# Recognition of a Bacterial DUF2185 Protein by a Nanobody

A surface that sets carboxylates beside exposed hydrocarbon poses two chemical problems at once. Covering nonpolar side chains is favorable, but stripping water from neighboring charges is costly unless they receive polar partners. The site considered here, on a bacterial DUF2185 domain-containing protein, is such a surface, and the binder is a nanobody (VHH). Nothing here is measured: all structures and effects on binding are computed predictions.

Target sequence: MKFPFEDAPNMATITCCHVIDREKPILYVSHDADDGMWQFLCGEVHELEDGKIVSLYKIFDMDNTVGALYKMPCGYCAERAAVTEGWTIRKK

Starting nanobody: QLQLVESGGGLVQAGGSMRLSCAASGTVVLYRVGWHRQAPGKQRELVAKISLLSSSYDDSVKGRFTISRDNTKNTVYLQMNSLKVEDTAVYYCAAIWLGREEYSYWGQGTQVTVSS

Structure prediction before any mutation:
């Protein structure tokens, strides 16, 4: 799947160490209203030290199924039960 | 557990300046941090916030306070200039992190007292 986001591939995004270390899948995505930041998280409750900054392209390279959310506007988030399931999108 | 720790408070005369620091231990990204204050008998209020992309201020402090960050030190600062007696409060730093929608990681606070 080609990179579908209108955001630059080198845009900084937020993820957790659990995703980066490939321990847990991406199950929660947020497109933040305040600043347009994307967050790609495993969905667990996190501590401050769990957070990592990576490029949007790095996230897409790790899991291209997040590309389905490329049109999700700021102020929305999406959740899924498993990587093989569809996204449920809601306004934050 | 990582924690946020405020420092830099104290006594200052009206018109003076003071810089507060909010430090986090370890290698951590301080993605969204807000400085809050609580004066005696009042509700705690957000006075300044910073994210990776922007900062914003309560109208009562615009032009006088500046929030900034130093990611190499995992520290967020609040520079307070032209201080007024009504700025007297306990100042707290707090973070919104990792999918949270409310400030959920709080420091213990530092007292700022502005005398006339």
């Amino acid at each position: 799947m080609k990179f579908p986001f209108e955001d630059a591939p080198n845009m900084a995004t937020i993820t957790c160490c659990h995703v980066i270390d490939r321990e847990k899948p991406i199950l929660y995505v947020s497109h933040d209203a305040d600043d347009g930041m994307w967050q790609f998280l495993c969905g667990e409750v996190h501590e401050l030290e769990d957070g990592k900054i990576v490029s949007l392209y790095k996230i897409f390279d790790m899991d291209n199924t997040v590309g389905a959310l490329y049109k999700m506007p700021c102020g929305y988030c999406a959740e899924r039960a498993a990587v093989t399931e569809g996204w449920t999108i809601r306004k934050k | 557990q990582l924690q946020l720790v405020e420092s830099g408070g104290g006594l200052v005369q009206a018109g003076g300046s003071m810089r507060l620091s909010c430090a986090a231990s370890g290698t951590v990204v301080l993605y969204r941090v807000g400085w809050h204050r609580q004066a005696p008998g009042k509700q705690r209020e957000l006075v300044a916030k910073i994210s990776l992309l922007s900062s914003s201020y309560d109208d009562s402090v615009k032009g006088r306070f500046t929030i900034s960050r130093d990611n190499t030190k995992n520290t967020v600062y609040l520079q307070m200039n032209s201080l007024k007696v009504e700025d007297t409060a306990v100042y707290y730093c707090a973070a919104i992190w990792l999918g949270r929608e409310e400030y959920s990681y709080w420091g213990q606070g530092t007292q700022v007292t502005v005398s006339s």

Numbering is sequential along each chain and follows no antibody scheme. Initially, the binder's CDR1 and CDR2 loops meet the acidic target residues D32, D34 and D35 and the nonpolar I14, M37 and I53, while CDR3 lies along target H46 to G51. Each design is made from the running best and compared with it.

## 1. L98P and S104D

In the L98P, S104D variant, the binder's predicted hold on the target is far weaker. Binder L98, in CDR3, originally rests against target L41, H46, D50 and G51, whereas binder S104 has no lasting contact. The variant cannot be placed reliably. Proline may remove packing and distort the loop, although the added charge could also contribute.

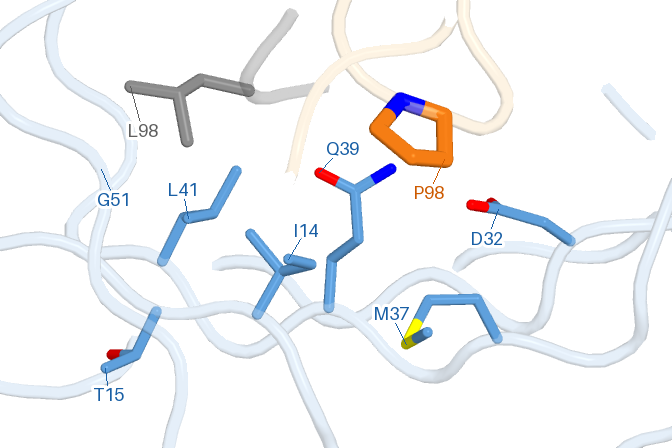
L98P laid onto the earlier pose near target I14, Q39, L41 and G51, with the old side chain gray, the new one orange and target residues blue. Dashes in these pictures mark polar contacts in a single prediction; the discussion ignores those that don't recur across predictions.

## 2. V29I and Y31M

With the CDR1 mutations V29I and Y31M, predicted affinity rises sharply, and this design becomes the running best. Binder position 29 keeps its contact with target I53. Binder Y31 lies against target I14 and M37 and hydrogen-bonds to D32 and D35; methionine exchanges all this for contact with target L48.

Binder V28 and Y105 leave that leucine, while binder L30 settles onto target L48, G51 and I53. Recruiting L30 plausibly explains the gain, but neither mutation can be credited alone.

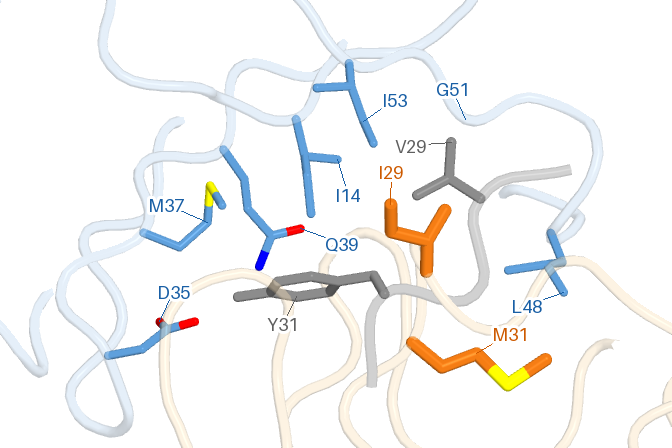
V29I and Y31M with target I14, D35, M37, L48 and I53.

## 3. Y105V

After Y105V, the binder is predicted to hold the target more tightly than the running best does, and the mutation is carried forward. At this stage neither tyrosine nor valine at this CDR3 position touches the target consistently, so the contacts do not explain the improvement.

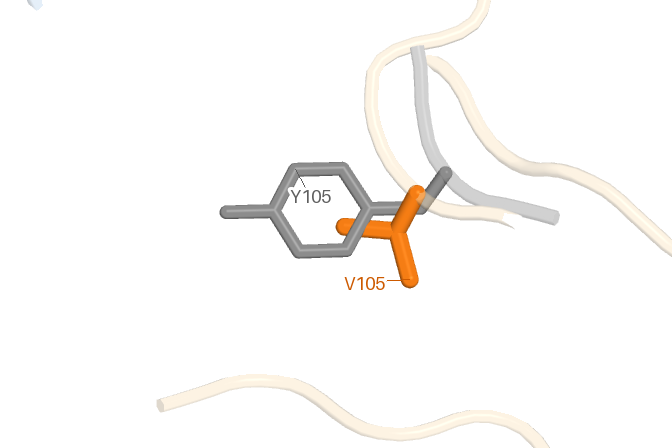
Y105V, with no target residue near enough to draw.

## 4. M31Q and K49E

In the M31Q, K49E variant, the modelled hold is much weaker. In the running best, binder M31 touches target L48, and binder K49, in CDR2, forms a salt bridge with target D34. No dependable pose emerges for the variant. Glutamate would probably repel the aspartate, and glutamine is a more polar neighbor for leucine, but the effects cannot be separated.

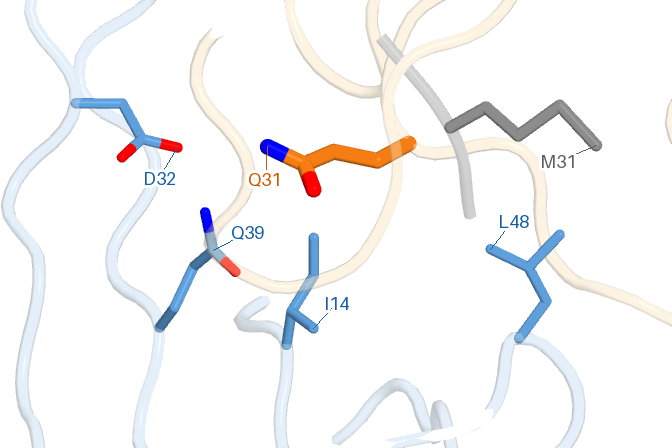
M31Q with target I14, D32, Q39 and L48.

## 5. R32Q and L98P

With R32Q and L98P, predicted affinity falls steeply. Binder R32, in CDR1, pairs with target D32 and D34, while binder L98 covers target H46, L48, D50 and G51. The variant's placement is uncertain. Glutamine cannot form those salt bridges, yet L98P also appears in the first design's large loss, so the cost of removing arginine remains unknown.

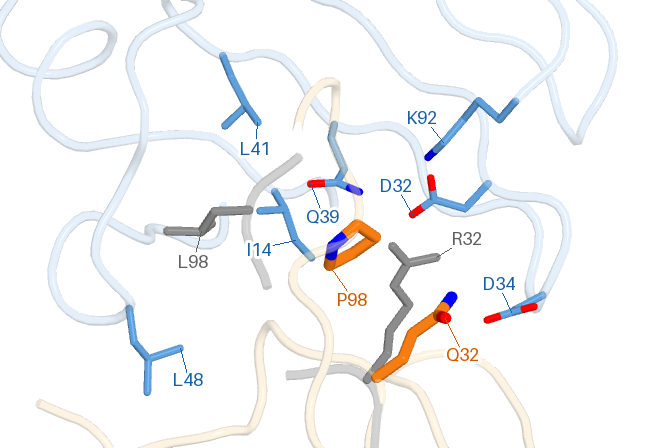
R32Q and L98P laid onto the earlier pose, with target D32, D34, L41 and L48.

## 6. E101H

After E101H, the binder is expected to hold the target more loosely than the running best does. Binder E101, in CDR3, forms a salt bridge with target R90 and leans on K92; histidine retains only the latter contact. Hydrogen bonds from binder L53, S54 and W97 also disappear. A largely neutral ring probably suits this basic patch less well than a carboxylate.

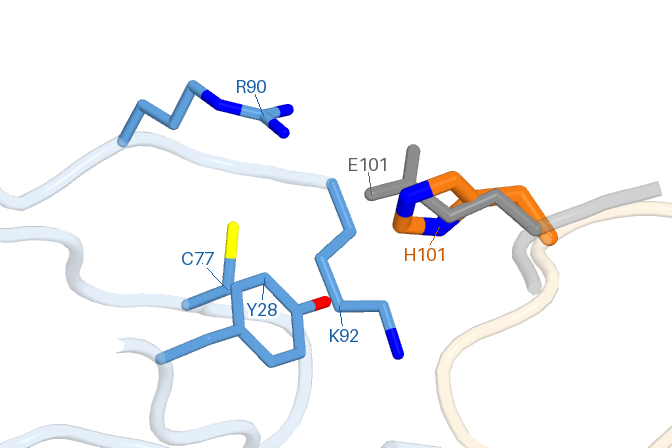
E101H with target Y28, C77, R90 and K92.

## 7. L30V and M31I

In the L30V, M31I variant, the computed hold is far weaker. Both original CDR1 residues touch target L48, and binder L30 also reaches target G51 and I53. The variant has no trustworthy pose. Both replacements are hydrophobic but branch next to the backbone, suggesting that reach and shape matter in this loop.

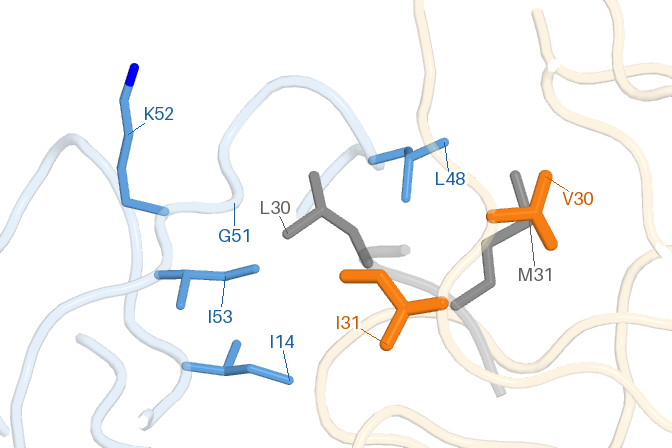
L30V and M31I laid onto the earlier pose, with target I14, L48, G51 and I53.

## 8. R32Y and G99R

With R32Y and G99R, predicted affinity drops markedly. Tyrosine trades the salt bridges to target D32 and D34 for packing against target I14. In CDR3, binder G99 hydrogen-bonds through its backbone to target Q39; arginine instead meets target Y28 and L41 and pairs with E79. The binder shifts, and its L30 loses its hydrophobic contacts. The new interactions apparently fail to repay these losses.

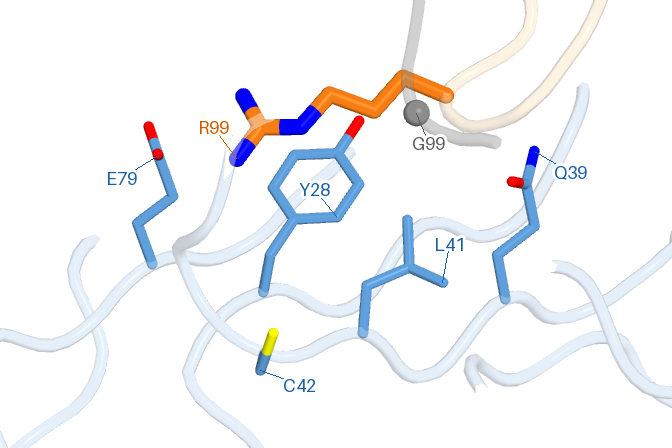
G99R with target Y28, Q39, L41 and E79.

## 9. L30F and K49N

After L30F and K49N, the modelled grip is looser than that of the running best. Phenylalanine keeps target G51 and I53 and adds I14 and K52, but gives up L48. Asparagine reduces the salt bridge with target D34 to a hydrogen bond. Either change could account for the decline, despite a new hydrogen bond from binder E101 to target Y28.

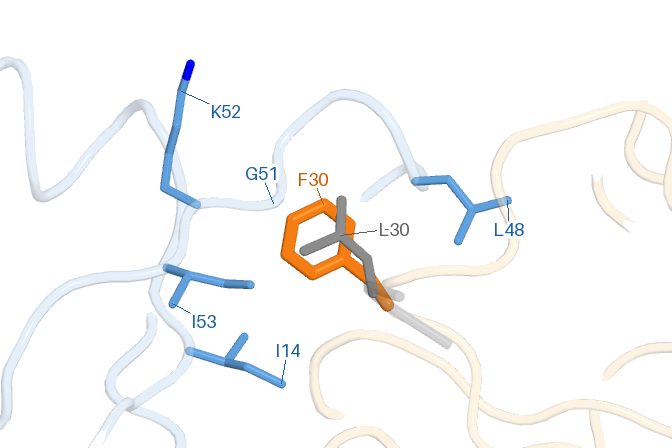
L30F with target I14, L48, G51, K52 and I53.

## 10. G26D and L98I

In the G26D, L98I variant, the predicted hold is weaker. Binder G26, in CDR1, only grazes target L48; aspartate makes fuller contact but brings negative charge near target E49. Isoleucine at binder position 98 exchanges target L48 for I14, and binder L53 and S54 lose hydrogen bonds. Repulsion and altered packing are both plausible causes.

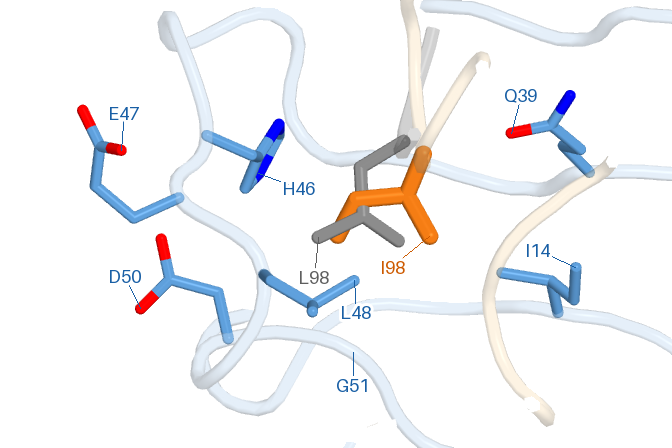
L98I with target I14, H46, L48, D50 and G51.

## 11. L30V and S51H

With L30V and S51H, computed affinity is sharply down. Valine retains the leucine's partners, target L48, G51 and I53. In CDR2, histidine preserves the serine's hydrogen bond to target D35 and additionally touches I14 and M37, but binder L53 loses contact with that aspartate. The ring may crowd CDR2, although L30V, now present in two large losses, could also be responsible.

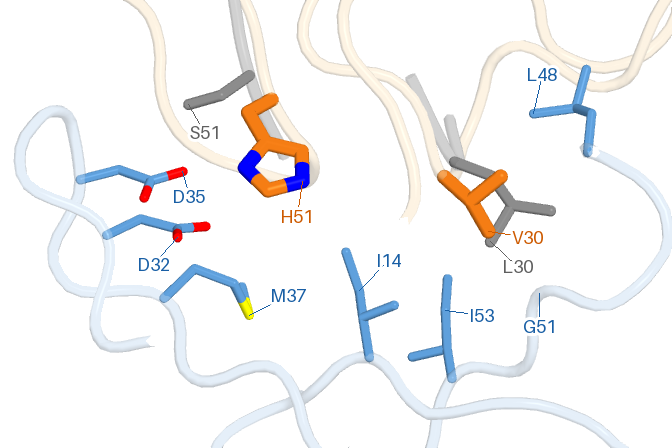
L30V and S51H with target I14, D35, M37, L48 and I53.

## 12. M31W

After M31W, the binder is predicted to hold on far more loosely than the running best does. Methionine sits against target L48, whereas tryptophan scarcely reaches it, and binder L30 comes away from target L48, G51 and I53. New contacts from binder V28 and W97 do not compensate. Since L30 is also disengaged in the starting design, with Y31, a bulky aromatic neighbor may prevent it from seating.

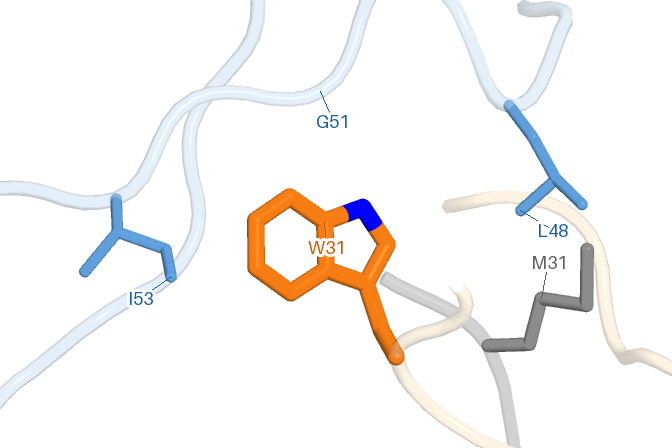
M31W with target L48, G51 and I53.

## 13. G99K and E101D

In the G99K, E101D variant, the predicted hold is essentially unchanged, and the running best stands. Lysine touches target Y28 and pairs with E79, while the backbone hydrogen bond to target Q39 passes from binder position 99 to L98. The shorter aspartate loses the bridge to target R90 and only brushes K92. One salt bridge may offset the other.

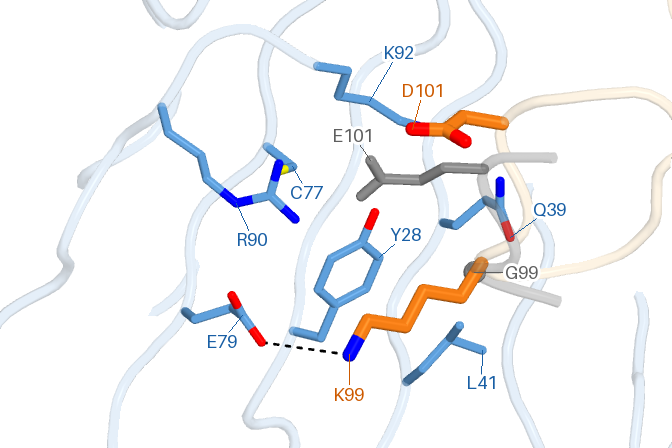
G99K and E101D with target Y28, Q39, E79, R90 and K92.

## 14. L30H

With L30H, predicted affinity declines. Histidine keeps target L48 and G51, adds I14 and hydrogen-bonds to the L48 backbone, but loses I53. This isolated mutation suggests that leucine's nonpolar fit is worth more than the new hydrogen bond, perhaps because burying a polar ring carries a desolvation cost.

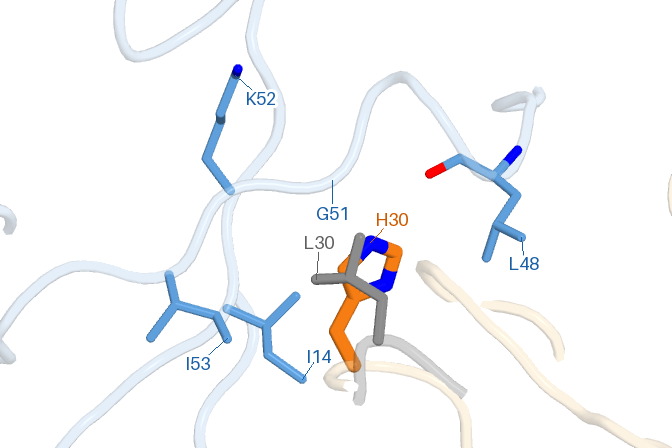
L30H with target I14, L48, G51 and I53.

## 15. S51T and I96T

After S51T and I96T, the binder is expected to hold on more tightly than the running best does, and both mutations are kept. Like serine, binder T51 touches and hydrogen-bonds to target D35. Binder position 96, in CDR3, has no stable contact before or after.

Binder R32 is no longer close to the like charge of target K92, although binder L53 and S54 lose hydrogen bonds. Reduced repulsion may help, but the contacts offer no clear explanation.

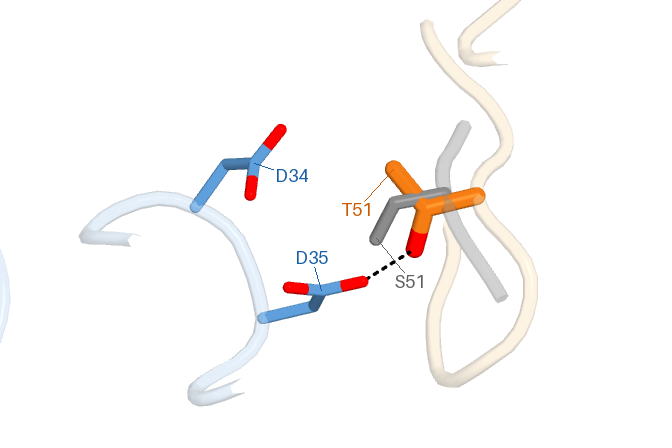
S51T with target D34 and D35.

## 16. L30K and T51L

In the L30K, T51L variant, the modelled hold is much weaker. No reliable pose is available, so interpretation rests on the earlier contacts. Lysine would bring charge to target L48, G51 and I53, while leucine would remove the hydroxyl facing target D35. Each appears chemically mismatched to its surroundings.

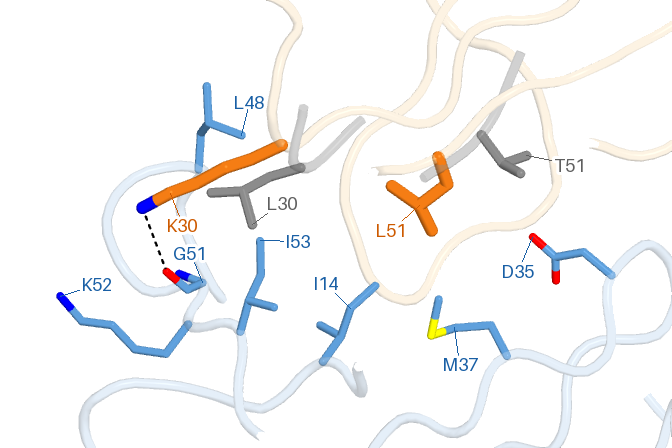
L30K and T51L with target D35, M37, L48, G51 and I53.

## 17. L53D

With L53D, predicted affinity falls greatly. Binder L53, in CDR2, lies across target D35 and M37, whereas aspartate makes no persistent contact. The likely cause is lost packing combined with repulsion from the target's acidic loop.

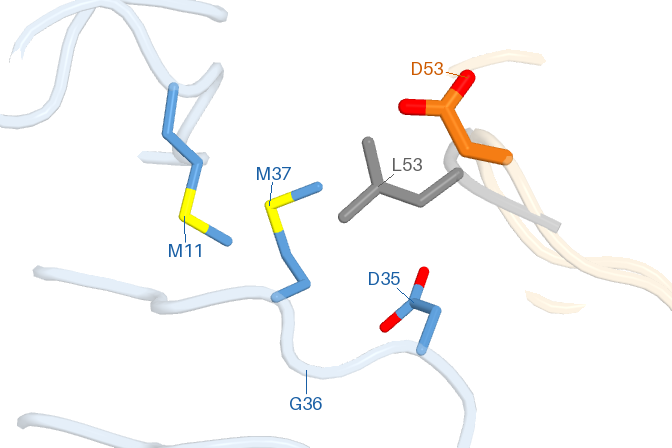
L53D with target M11, D35, G36 and M37.

## 18. T27Y and R100L

After T27Y and R100L, the computed grip is looser than that of the running best. Binder position 27, in CDR1, merely skims target L48 with either side chain. In CDR3, binder R100 hydrogen-bonds to the backbone of target H46; leucine finds no steady partner, and binder W97 loses its own bond to that backbone. These losses offer a plausible explanation, though R100L is not tested alone.

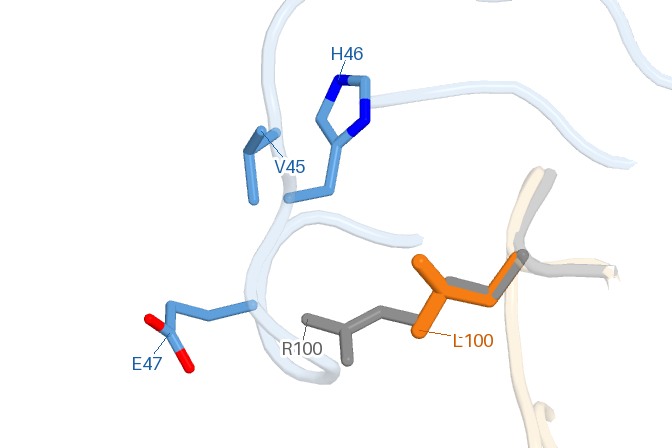
R100L with target V45, H46 and E47.

## The resulting design and what the target favors

Design 15 is the best overall. It carries V29I, Y31M, S51T, I96T and Y105V, has a confidently modelled interface, and is predicted to bind far better than the starting nanobody.

Final sequence: QLQLVESGGGLVQAGGSMRLSCAASGTVILMRVGWHRQAPGKQRELVAKITLLSSSYDDSVKGRFTISRDNTKNTVYLQMNSLKVEDTAVYYCAATWLGREEYSVWGQGTQVTVSS

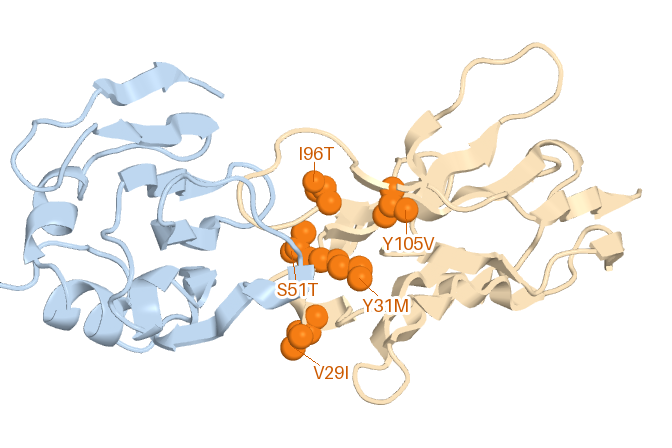
The final complex, with the target pale blue, the binder pale orange and side chains that differ from the start as orange spheres.

The predictions favor well-fitted nonpolar side chains over target L48, G51 and I53, supplied by binder I29, L30 and M31 together with W97 and L98. Leucine is preferred to histidine at position 30, and methionine to tryptophan at 31. Designs with valine, phenylalanine or lysine at 30, or proline or isoleucine at 98, also fare worse, though always alongside another mutation.

Around target D32, D34 and D35, the favored arrangement has positive charges at binder positions 32 and 49, a small hydroxyl-bearing residue at 51, and leucines at 52 and 53 covering target M37. In CDR3, binder W97 and R100 hydrogen-bond to the backbone of target H46, binder G99 to target Q39, and binder E101 pairs with target R90.

The predictions argue against acidic side chains facing the aspartate cluster and bulky rings at binder position 31 and, less conclusively, against large residues at 51 and proline at 98. Across these designs, an added contact seldom compensates for disturbing the existing hydrophobic fit or charge pairing.